The target is a head-tail adaptor protein from Hyphomicrobiales.

Target sequence: MTIGQMQELVVPEQYVAGGDDGYGNPGPGIWTGVEAWARIQPLKGSETVIAARLSGKQPVVIHLRWTPDLSDMTTAWRVRHADSGVIYDIKSVANMDEKREFLELLAERIT

Starting nanobody, numbered sequentially along the chain: QVQLVESGGRLVQTGGSLRLSCAASGDTSSIELMGWFRQAPGKEREFVAAIDWNDGSTYYADSVAGRFTISRDNAKNTVALQMNSLKPEDTAIYYCAAAARLSSNNYQNYWGQGTQVTVSS

Structure prediction before any mutation:
């Protein structure tokens, strides 16, 4: 995987809860993140892809360059496509090659 | 539009066999996948089996592999699920599902009403 193959602009986002109102009620939270270049490709040929397609989901693999800002990414984060606004729900996160070069996300489009 | 009609769900004994059938009607020309999901009481719906309409490839959940066989009749747009060596854990409502292609990565999904399978101990 090379950076030249990463031609989709995305925003990996973390939900940051708002402060409470002094009565224990949470305030509105926000999704926050930084832009990153990514490669988004359809997942192929597995039982997982077939099951998702039959149930109305669109699974993809998202490849990102590793950066310190993304080091804490979990399945609680999401990925927003910058141009289209499409939201992807992150199902798994893997650090490819253990060398802090790339992240591989299994994700599903939810919008 | 596509309509899916399941049949064949009933009560059977542990170790028994049962065949479910699902007929697709309506605008079926774009169907690319058909298959089965099931939902037991208090559990999430889970994938059981699927068949690809283009190349005939079959896919099975690990929990049913070797016991269940999915098959199709293209002339009739019918898919069947042969269930052998049934266990009480297979008790569920079984739903037929289909995915029809709208565009290169976009599908319209259809569900049947479900058929009850109960496996007694």
């Amino acid at each position: 995987m090379t950076i030249g193959q990463m031609q989709e602009l995305v925003v990996p986002e973390q939900y940051v809860a708002g402060g409470d109102d002094g009565y224990g009620n949470p305030g509105p939270g926000i999704w926050t993140g930084v832009e990153a270049w990514a490669r988004i490709q359809p997942l192929k040929g597995s039982e997982t892809v077939i099951a998702a397609r039959l149930s109305g989901k669109q699974p993809v693999v998202i490849h990102l360059r590793w950066t310190p800002d993304l080091s804490d990414m979990t399945t609680a984060w999401r990925v927003r496509h910058a141009d289209s606004g499409v939201i992807y729900d992150i199902k798994s996160v893997a650090n490819m090659d253990e060398k802090r070069e790339f992240l591989e996300l299994l994700a599903e489009r939810i919008t | 539009q596509v309509q899916l009609v399941e049949s064949g769900g009933r009560l059977v004994q542990t170790g028994g066999s049962l065949r479910l059938s699902c007929a697709a009607s309506g605008d079926t020309s774009s169907i690319e996948l058909m298959g089965w999901f099931r939902q037991a009481p208090g559990k999430e719906r889970e994938f059981v089996a699927a068949i690809d309409w283009n190349d005939g490839s079959t896919y099975y959940a690990d929990s049913v592999a070797g016991r269940f066989t999915i098959s199709r009749d293209n002339a009739k747009n019918t898919v069947a699920l042969q269930m052998n060596s049934l266990k009480p854990e297979d008790t569920a409502i079984y739903y037929c599902a289909a995915a029809a292609r709208l565009s290169s990565n976009n599908y319209q999904n259809y569900w049947g009403q479900g058929t009850q399978v109960t496996v007694s101990s």

All structures and effects described here come from computation, not from experiment.

Binder residue N106, in CDR3, only grazes the target's Q58. Does N106T leave binding intact?

Prediction: Yes, essentially untouched. The mutant's pose is uncertain, but so marginal a contact probably leaves little to lose. The starting sequence remains the working design.

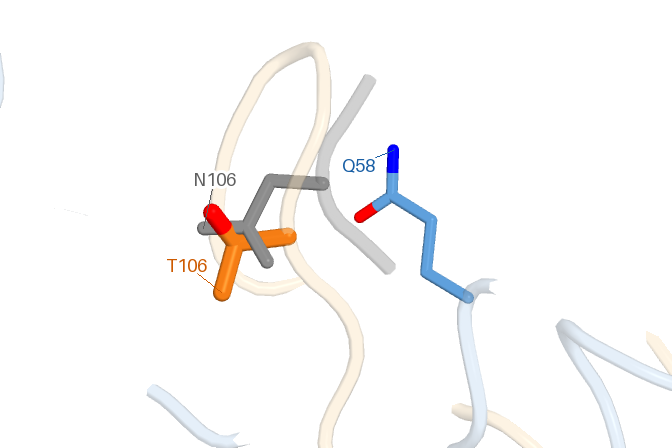
N106T near the target's Q58, with the old side chain gray, the new one orange and target residues blue, as in all close-ups. Throughout, dashed lines are the polar contacts of just the one model drawn; the text goes by what most predictions agree on, which may be fewer bonds.

The binder's M34 (CDR1) brushes the target's L54, Y59 (CDR2) rests against target S46, E47 and I50, and N109 (CDR3) hydrogen-bonds to the backbone of target R53 and L54. How do M34Y, Y59H and N109D together change affinity?

Prediction: They probably lower it, and no reliable pose emerges. Aspartate cannot donate a hydrogen bond as asparagine can, which may matter, though any of the swaps could be responsible.

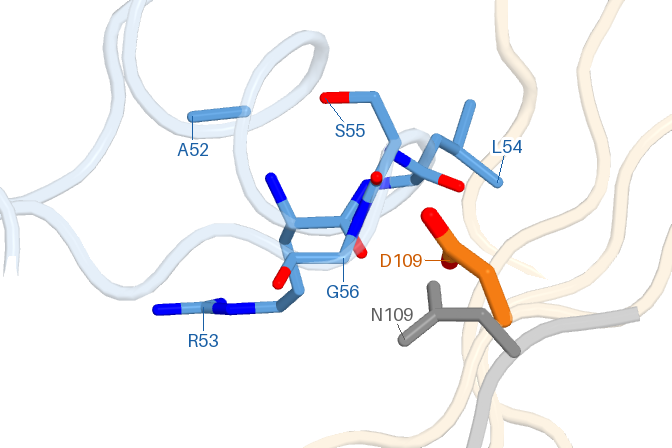
N109D laid onto the working design's pose, beside target residues A52 to G56.

The binder's Y107, in CDR3, lies against the target's R53. Judge the Y107K mutant: does binding drop?

Prediction: No, it holds steady, and the working design stays. K107 finds no lasting partner, while the binder's E32 gains a salt bridge to target R53, perhaps making up for the lost ring.

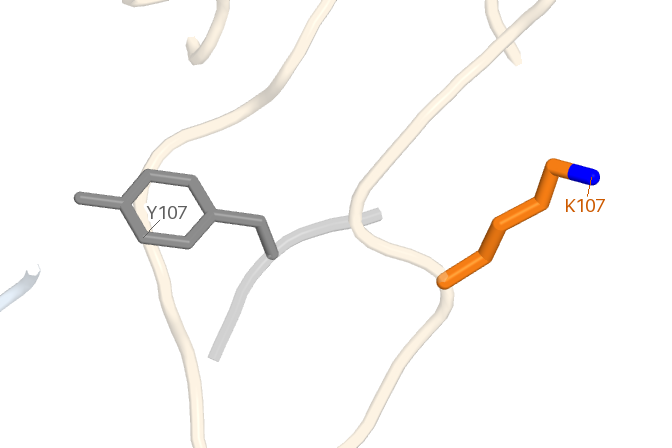
Y107K, with the old binder laid onto the new pose and no target residue close enough to draw.

The binder's L33 (CDR1) nestles against I50, R53 and L54 of a target helix. In CDR3, A97 skims target L54 and Y107 meets target R53. Would a mutant with L33I, A97D and Y107F bind less well than the working design?

Prediction: Yes, less well, with no dependable pose. Placing a charge beside the hydrophobic target L54 is one plausible cost, and altered branching at binder position 33 is another.

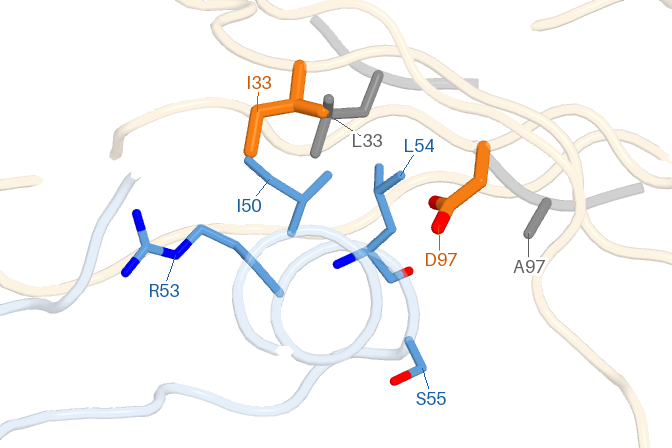
L33I and A97D beside the target's I50, R53, L54 and S55.

The binder's L33, Y59 and Y107 between them cover the target from S46 to L54. Up, down or flat: binding after L33M, Y59Q and Y107G?

Prediction: Down. The complex cannot be modelled with confidence. Removing both aromatic rings while reshaping the leucine may strip away too much packing at once.

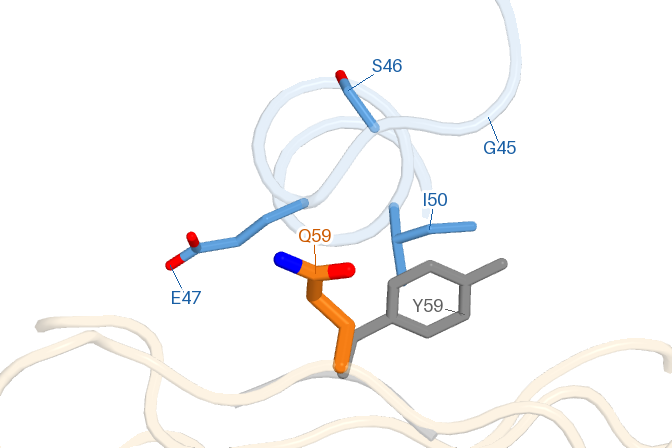
Y59Q laid onto the working design's pose, near target G45, S46, E47 and I50.

The binder's A50, in CDR2, lightly touches the target's I50 and L54, while N106 grazes target Q58 and Y107 leans on target R53. Do A50L, N106I and Y107A leave binding intact?

Prediction: No, they impair it, and the pose is unresolved. Other swaps at 106 and 107 are tolerated singly, so crowding by L50 is a reasonable but unproven suspect.

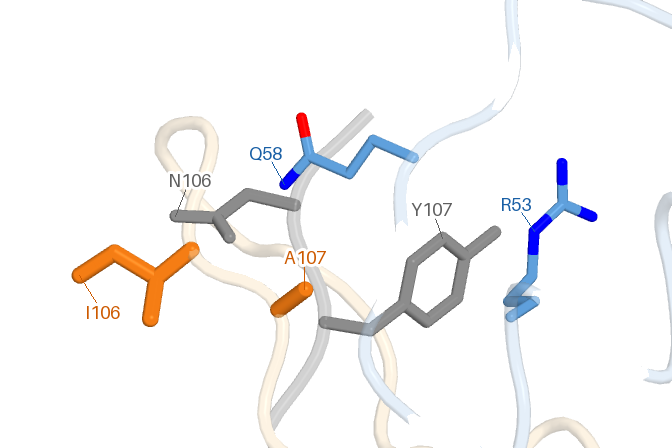
N106I and Y107A laid onto the working design's pose, near target R53 and Q58.

The binder's G35, in CDR1, just reaches the target's L54, and N106 just reaches target Q58. How do G35P and N106K change affinity?

Prediction: They probably lower it. There is no trustworthy pose to explain why, although proline restricts the backbone and could distort the binder beneath the target helix.

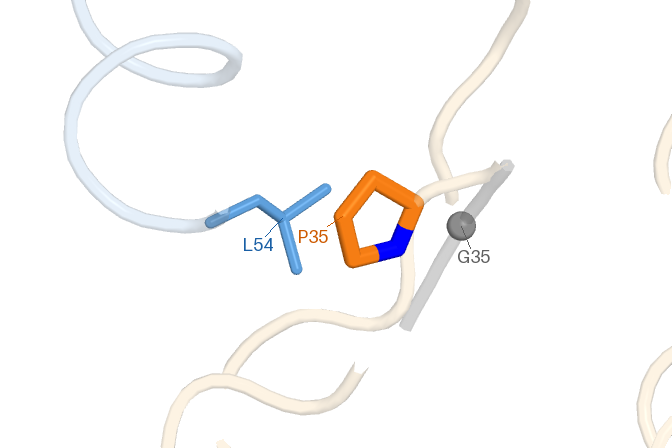
G35P laid onto the working design's pose, beside target L54.

The binder's A50 sits at the edge of target I50 and L54, and A99, in CDR3, presses on that same leucine. Judge the mutant with A50K and A99T: does binding drop?

Prediction: Yes, it drops, again without a settled pose. Both larger residues tried at binder position 50 appear in weaker mutants, suggesting limited room, though neither is tested alone.

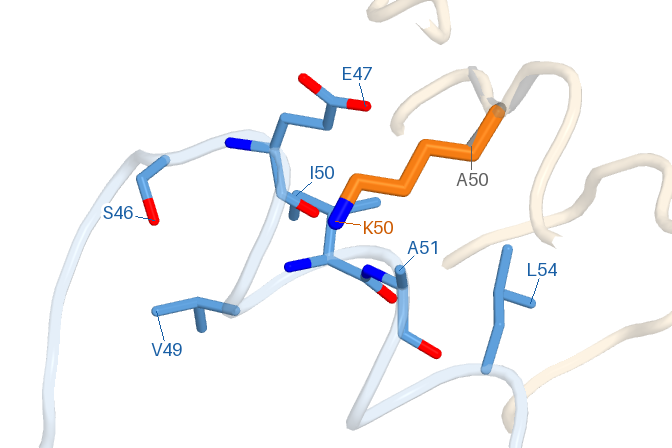
A50K laid onto the working design's pose, near target E47, I50, A51 and L54.

The binder's M34 brushes the target's L54, and A99 sits against it. Would a mutant with M34H and A99Q bind less well than the working design?

Prediction: No, it would bind better, and it becomes the working design. H34 remains peripheral, but Q99 lies along target R53 and hydrogen-bonds to its backbone, its side chain and target Q58. The binder's E32 also pairs with R53, and Y107 shifts from R53 to target P42. Glutamine's reach and polar tip offer a likely explanation, though the swaps are not separated.

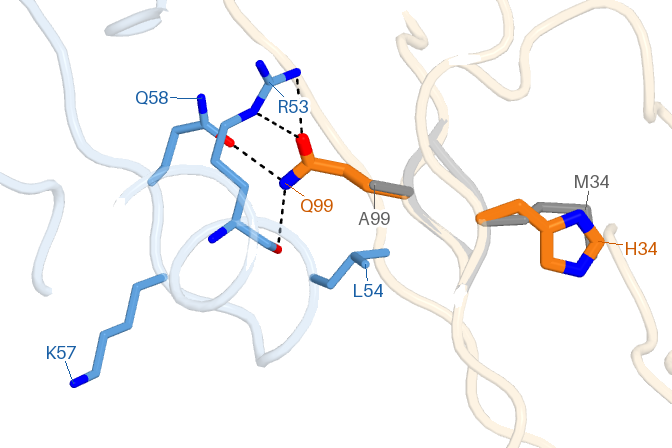
A99Q and M34H, with the old binder laid onto the new pose, near target R53, L54, K57 and Q58.

In CDR3, the binder's A97 and A98 both skim the target's L54, and Y107 now rests on target P42 and Q58. Up, down or flat: binding after A97L, A98L and Y107W?

Prediction: Down, by a long way, with no credible pose. Every swap adds bulk, and together they may overfill the space against the target.

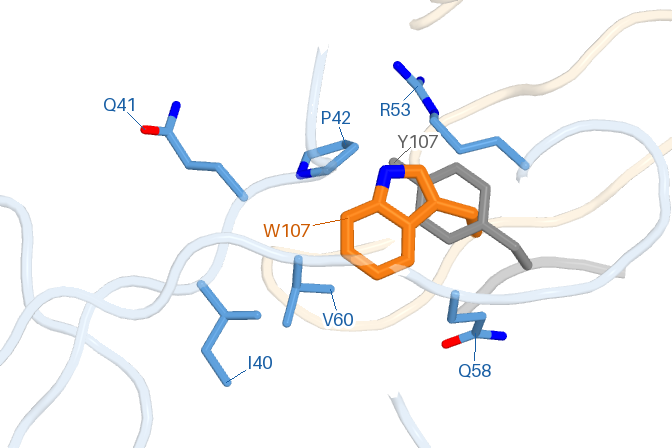
Y107W among target residues including P42, R53 and Q58.

The binder's T28 (CDR1) and N54 (CDR2) have no stable target contact, and A98 skims the target's L54. Do T28V, N54D and A98V leave binding intact?

Prediction: Yes, and they improve it, so all are carried forward. V28 stays clear of the target and V98 remains marginal, while the binder's D54 and D52 now form salt bridges with K44 in a target loop. The binder's Q99 gains a hydrogen bond to the backbone of target K57, and the Y107 backbone gains one to target Q58. Charge pairing at K44 seems the likeliest benefit, but N54D is not isolated.

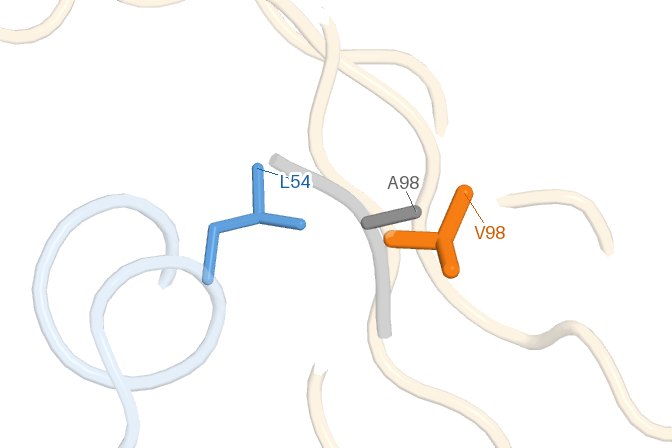
A98V beside the target's L54.

The binder's N105, in CDR3, hydrogen-bonds to H81 on a target strand. How does N105I change affinity?

Prediction: It probably raises it greatly, and this mutant is the new working design. I105 settles against the target's E8, I40, H81 and V86. Elsewhere, binder D55 pairs with target K44 and Y59 reaches target G45, while Q99 loses its bond to target K57. This lone swap earns the credit, probably because covering a largely nonpolar patch is worth more than asparagine's hydrogen bond.

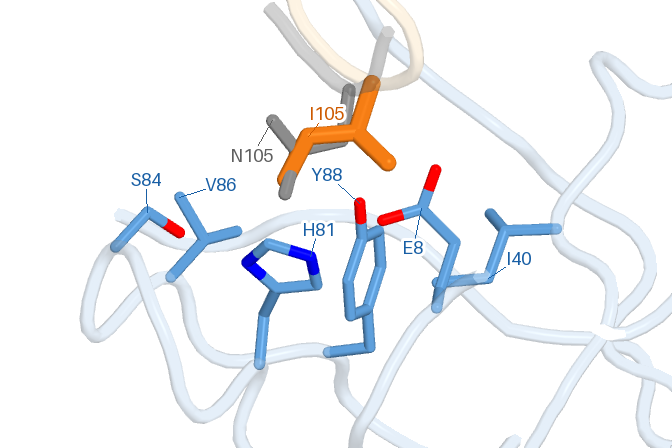
N105I among the target's E8, I40, H81, S84, V86 and Y88.

The binder's Q99 lies along and hydrogen-bonds to target R53, and I105 covers the patch around target I40 and V86. Judge the mutant with Q99S and I105T: does binding drop?

Prediction: Yes, it drops sharply, and neither swap is kept. S99 hardly reaches target R53 and L54. T105 retains target H81 and makes a backbone hydrogen bond to target R109, but leaves the rest of the patch. Binder D55 and Y59 also let go of target K44 and G45, respectively. Both replacements are smaller, and both may contribute to the loss.

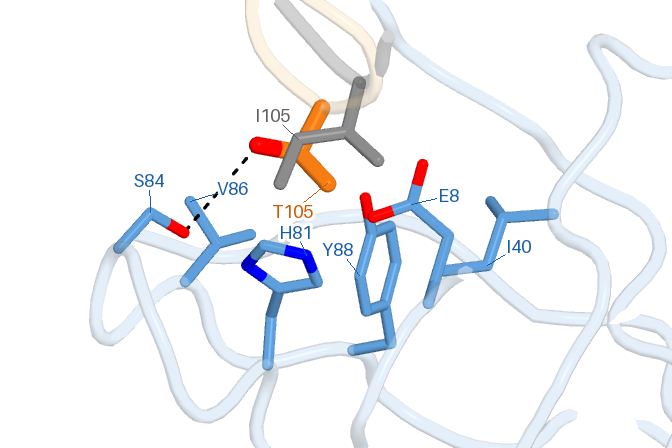
I105T beside the target's E8, I40, H81, S84, V86 and Y88.

The binder's Q99 holds the target's R53 by both side chain and backbone. Would the Q99E mutant bind less well than the working design?

Prediction: No, about as well, so glutamine stays. E99 still lies along R53 and trades the hydrogen bonds for a salt bridge, while framework F47 loses touch with target E47. A polar side chain of this length apparently serves whether neutral or acidic.

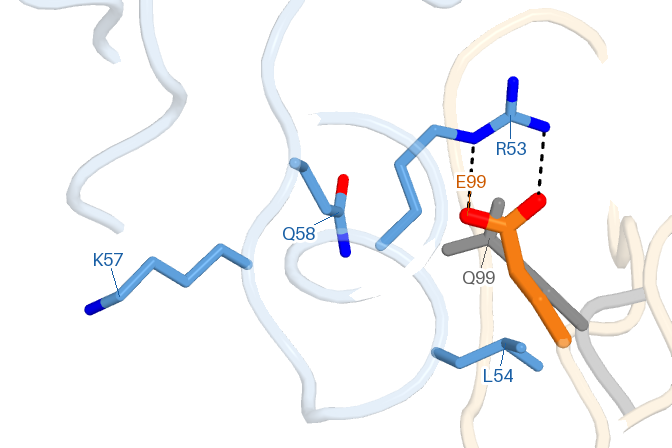
Q99E near the target's R53, L54, K57 and Q58.

The binder's D54 makes a salt bridge with target K44, and S104, in CDR3, hydrogen-bonds to target E8. Up, down or flat: binding after D54S and S104R?

Prediction: Flat, leaving the working design unchanged. S54 hydrogen-bonds to K44, binder D55 loses its bridge there, and R104 lies against E8 and forms a salt bridge with it. A gain at E8 may offset a loss at K44, or both changes may be minor.

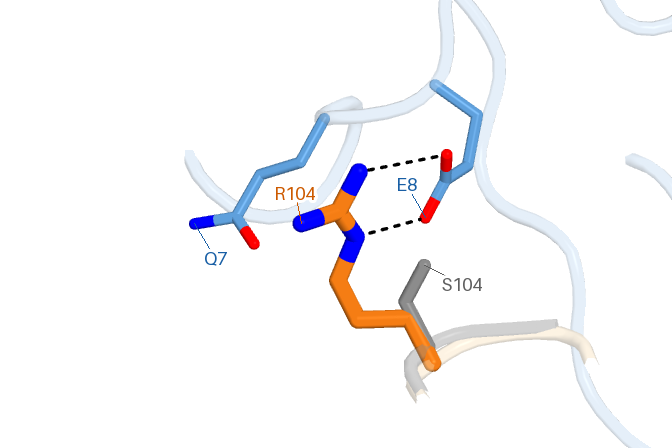
S104R beside the target's Q7 and E8.

The binder's D52 (CDR2) pairs with target K44, S104 hydrogen-bonds to target E8, and Y107 rests on target P42. Do D52N, S104G and Y107S leave binding intact?

Prediction: No, they impair it severely. N52 and G104 have no lasting contacts, and S107 only grazes target Q58. Binder D55 loses target K44, Y59 loses target G45, and I105 exchanges target V86 for Y88. Framework W111 gains contact with target S55, but that seems too little to offset loosening at several sites.

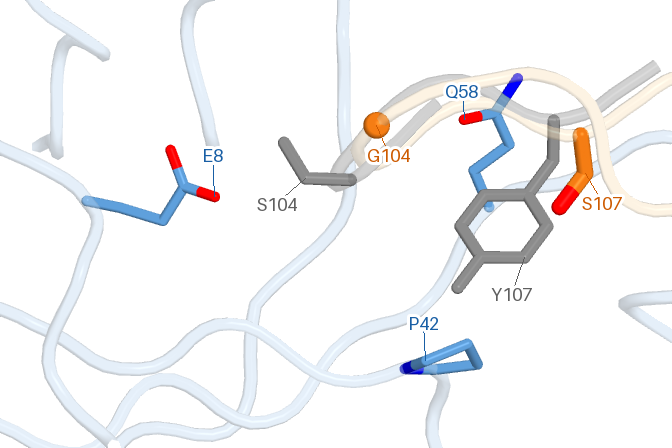
Y107S and S104G near the target's E8, P42 and Q58.

The best design overall carries T28V, M34H, N54D, A98V, A99Q and N105I. It has a confidently modelled interface and is predicted to bind far better than the start.

Final sequence: QVQLVESGGRLVQTGGSLRLSCAASGDVSSIELHGWFRQAPGKEREFVAAIDWDDGSTYYADSVAGRFTISRDNAKNTVALQMNSLKPEDTAIYYCAVQARLSSINYQNYWGQGTQVTVSS

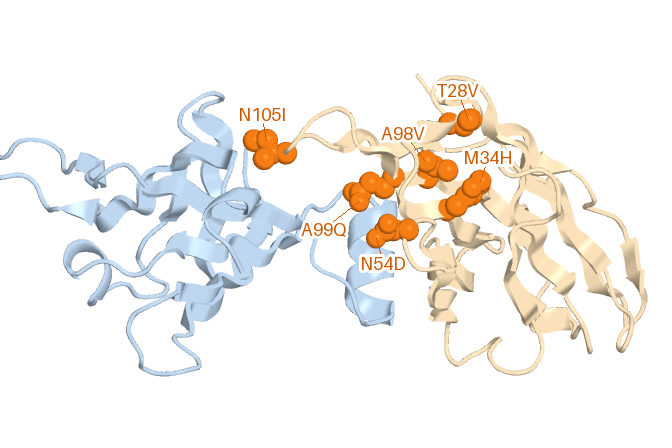
The final complex, with the target pale blue, the binder pale orange and side chains that differ from the start as orange spheres.

What, then, does this target want from a binder? Most clearly, the predictions favor a hydrophobic side chain such as isoleucine at binder position 105, covering the patch around target I40, H81 and V86. They favor a long polar residue, glutamine or glutamate, at 99 against target R53, with binder E32 alongside. Acidic residues at binder positions 52, 54 and 55 suit target K44, while serine or arginine at 104 can engage target E8.

The favored design also keeps binder L33, F37, F47 and Y59 packed along the target helix, N109 bonded to that helix's backbone, and Y107 on target P42. On the weaker evidence of combined swaps, the predictions argue against large or charged residues at binder positions 50 and 97, proline at 35, shrinking 99 and 105, and giving up the contacts of 52, 104 and 107 together.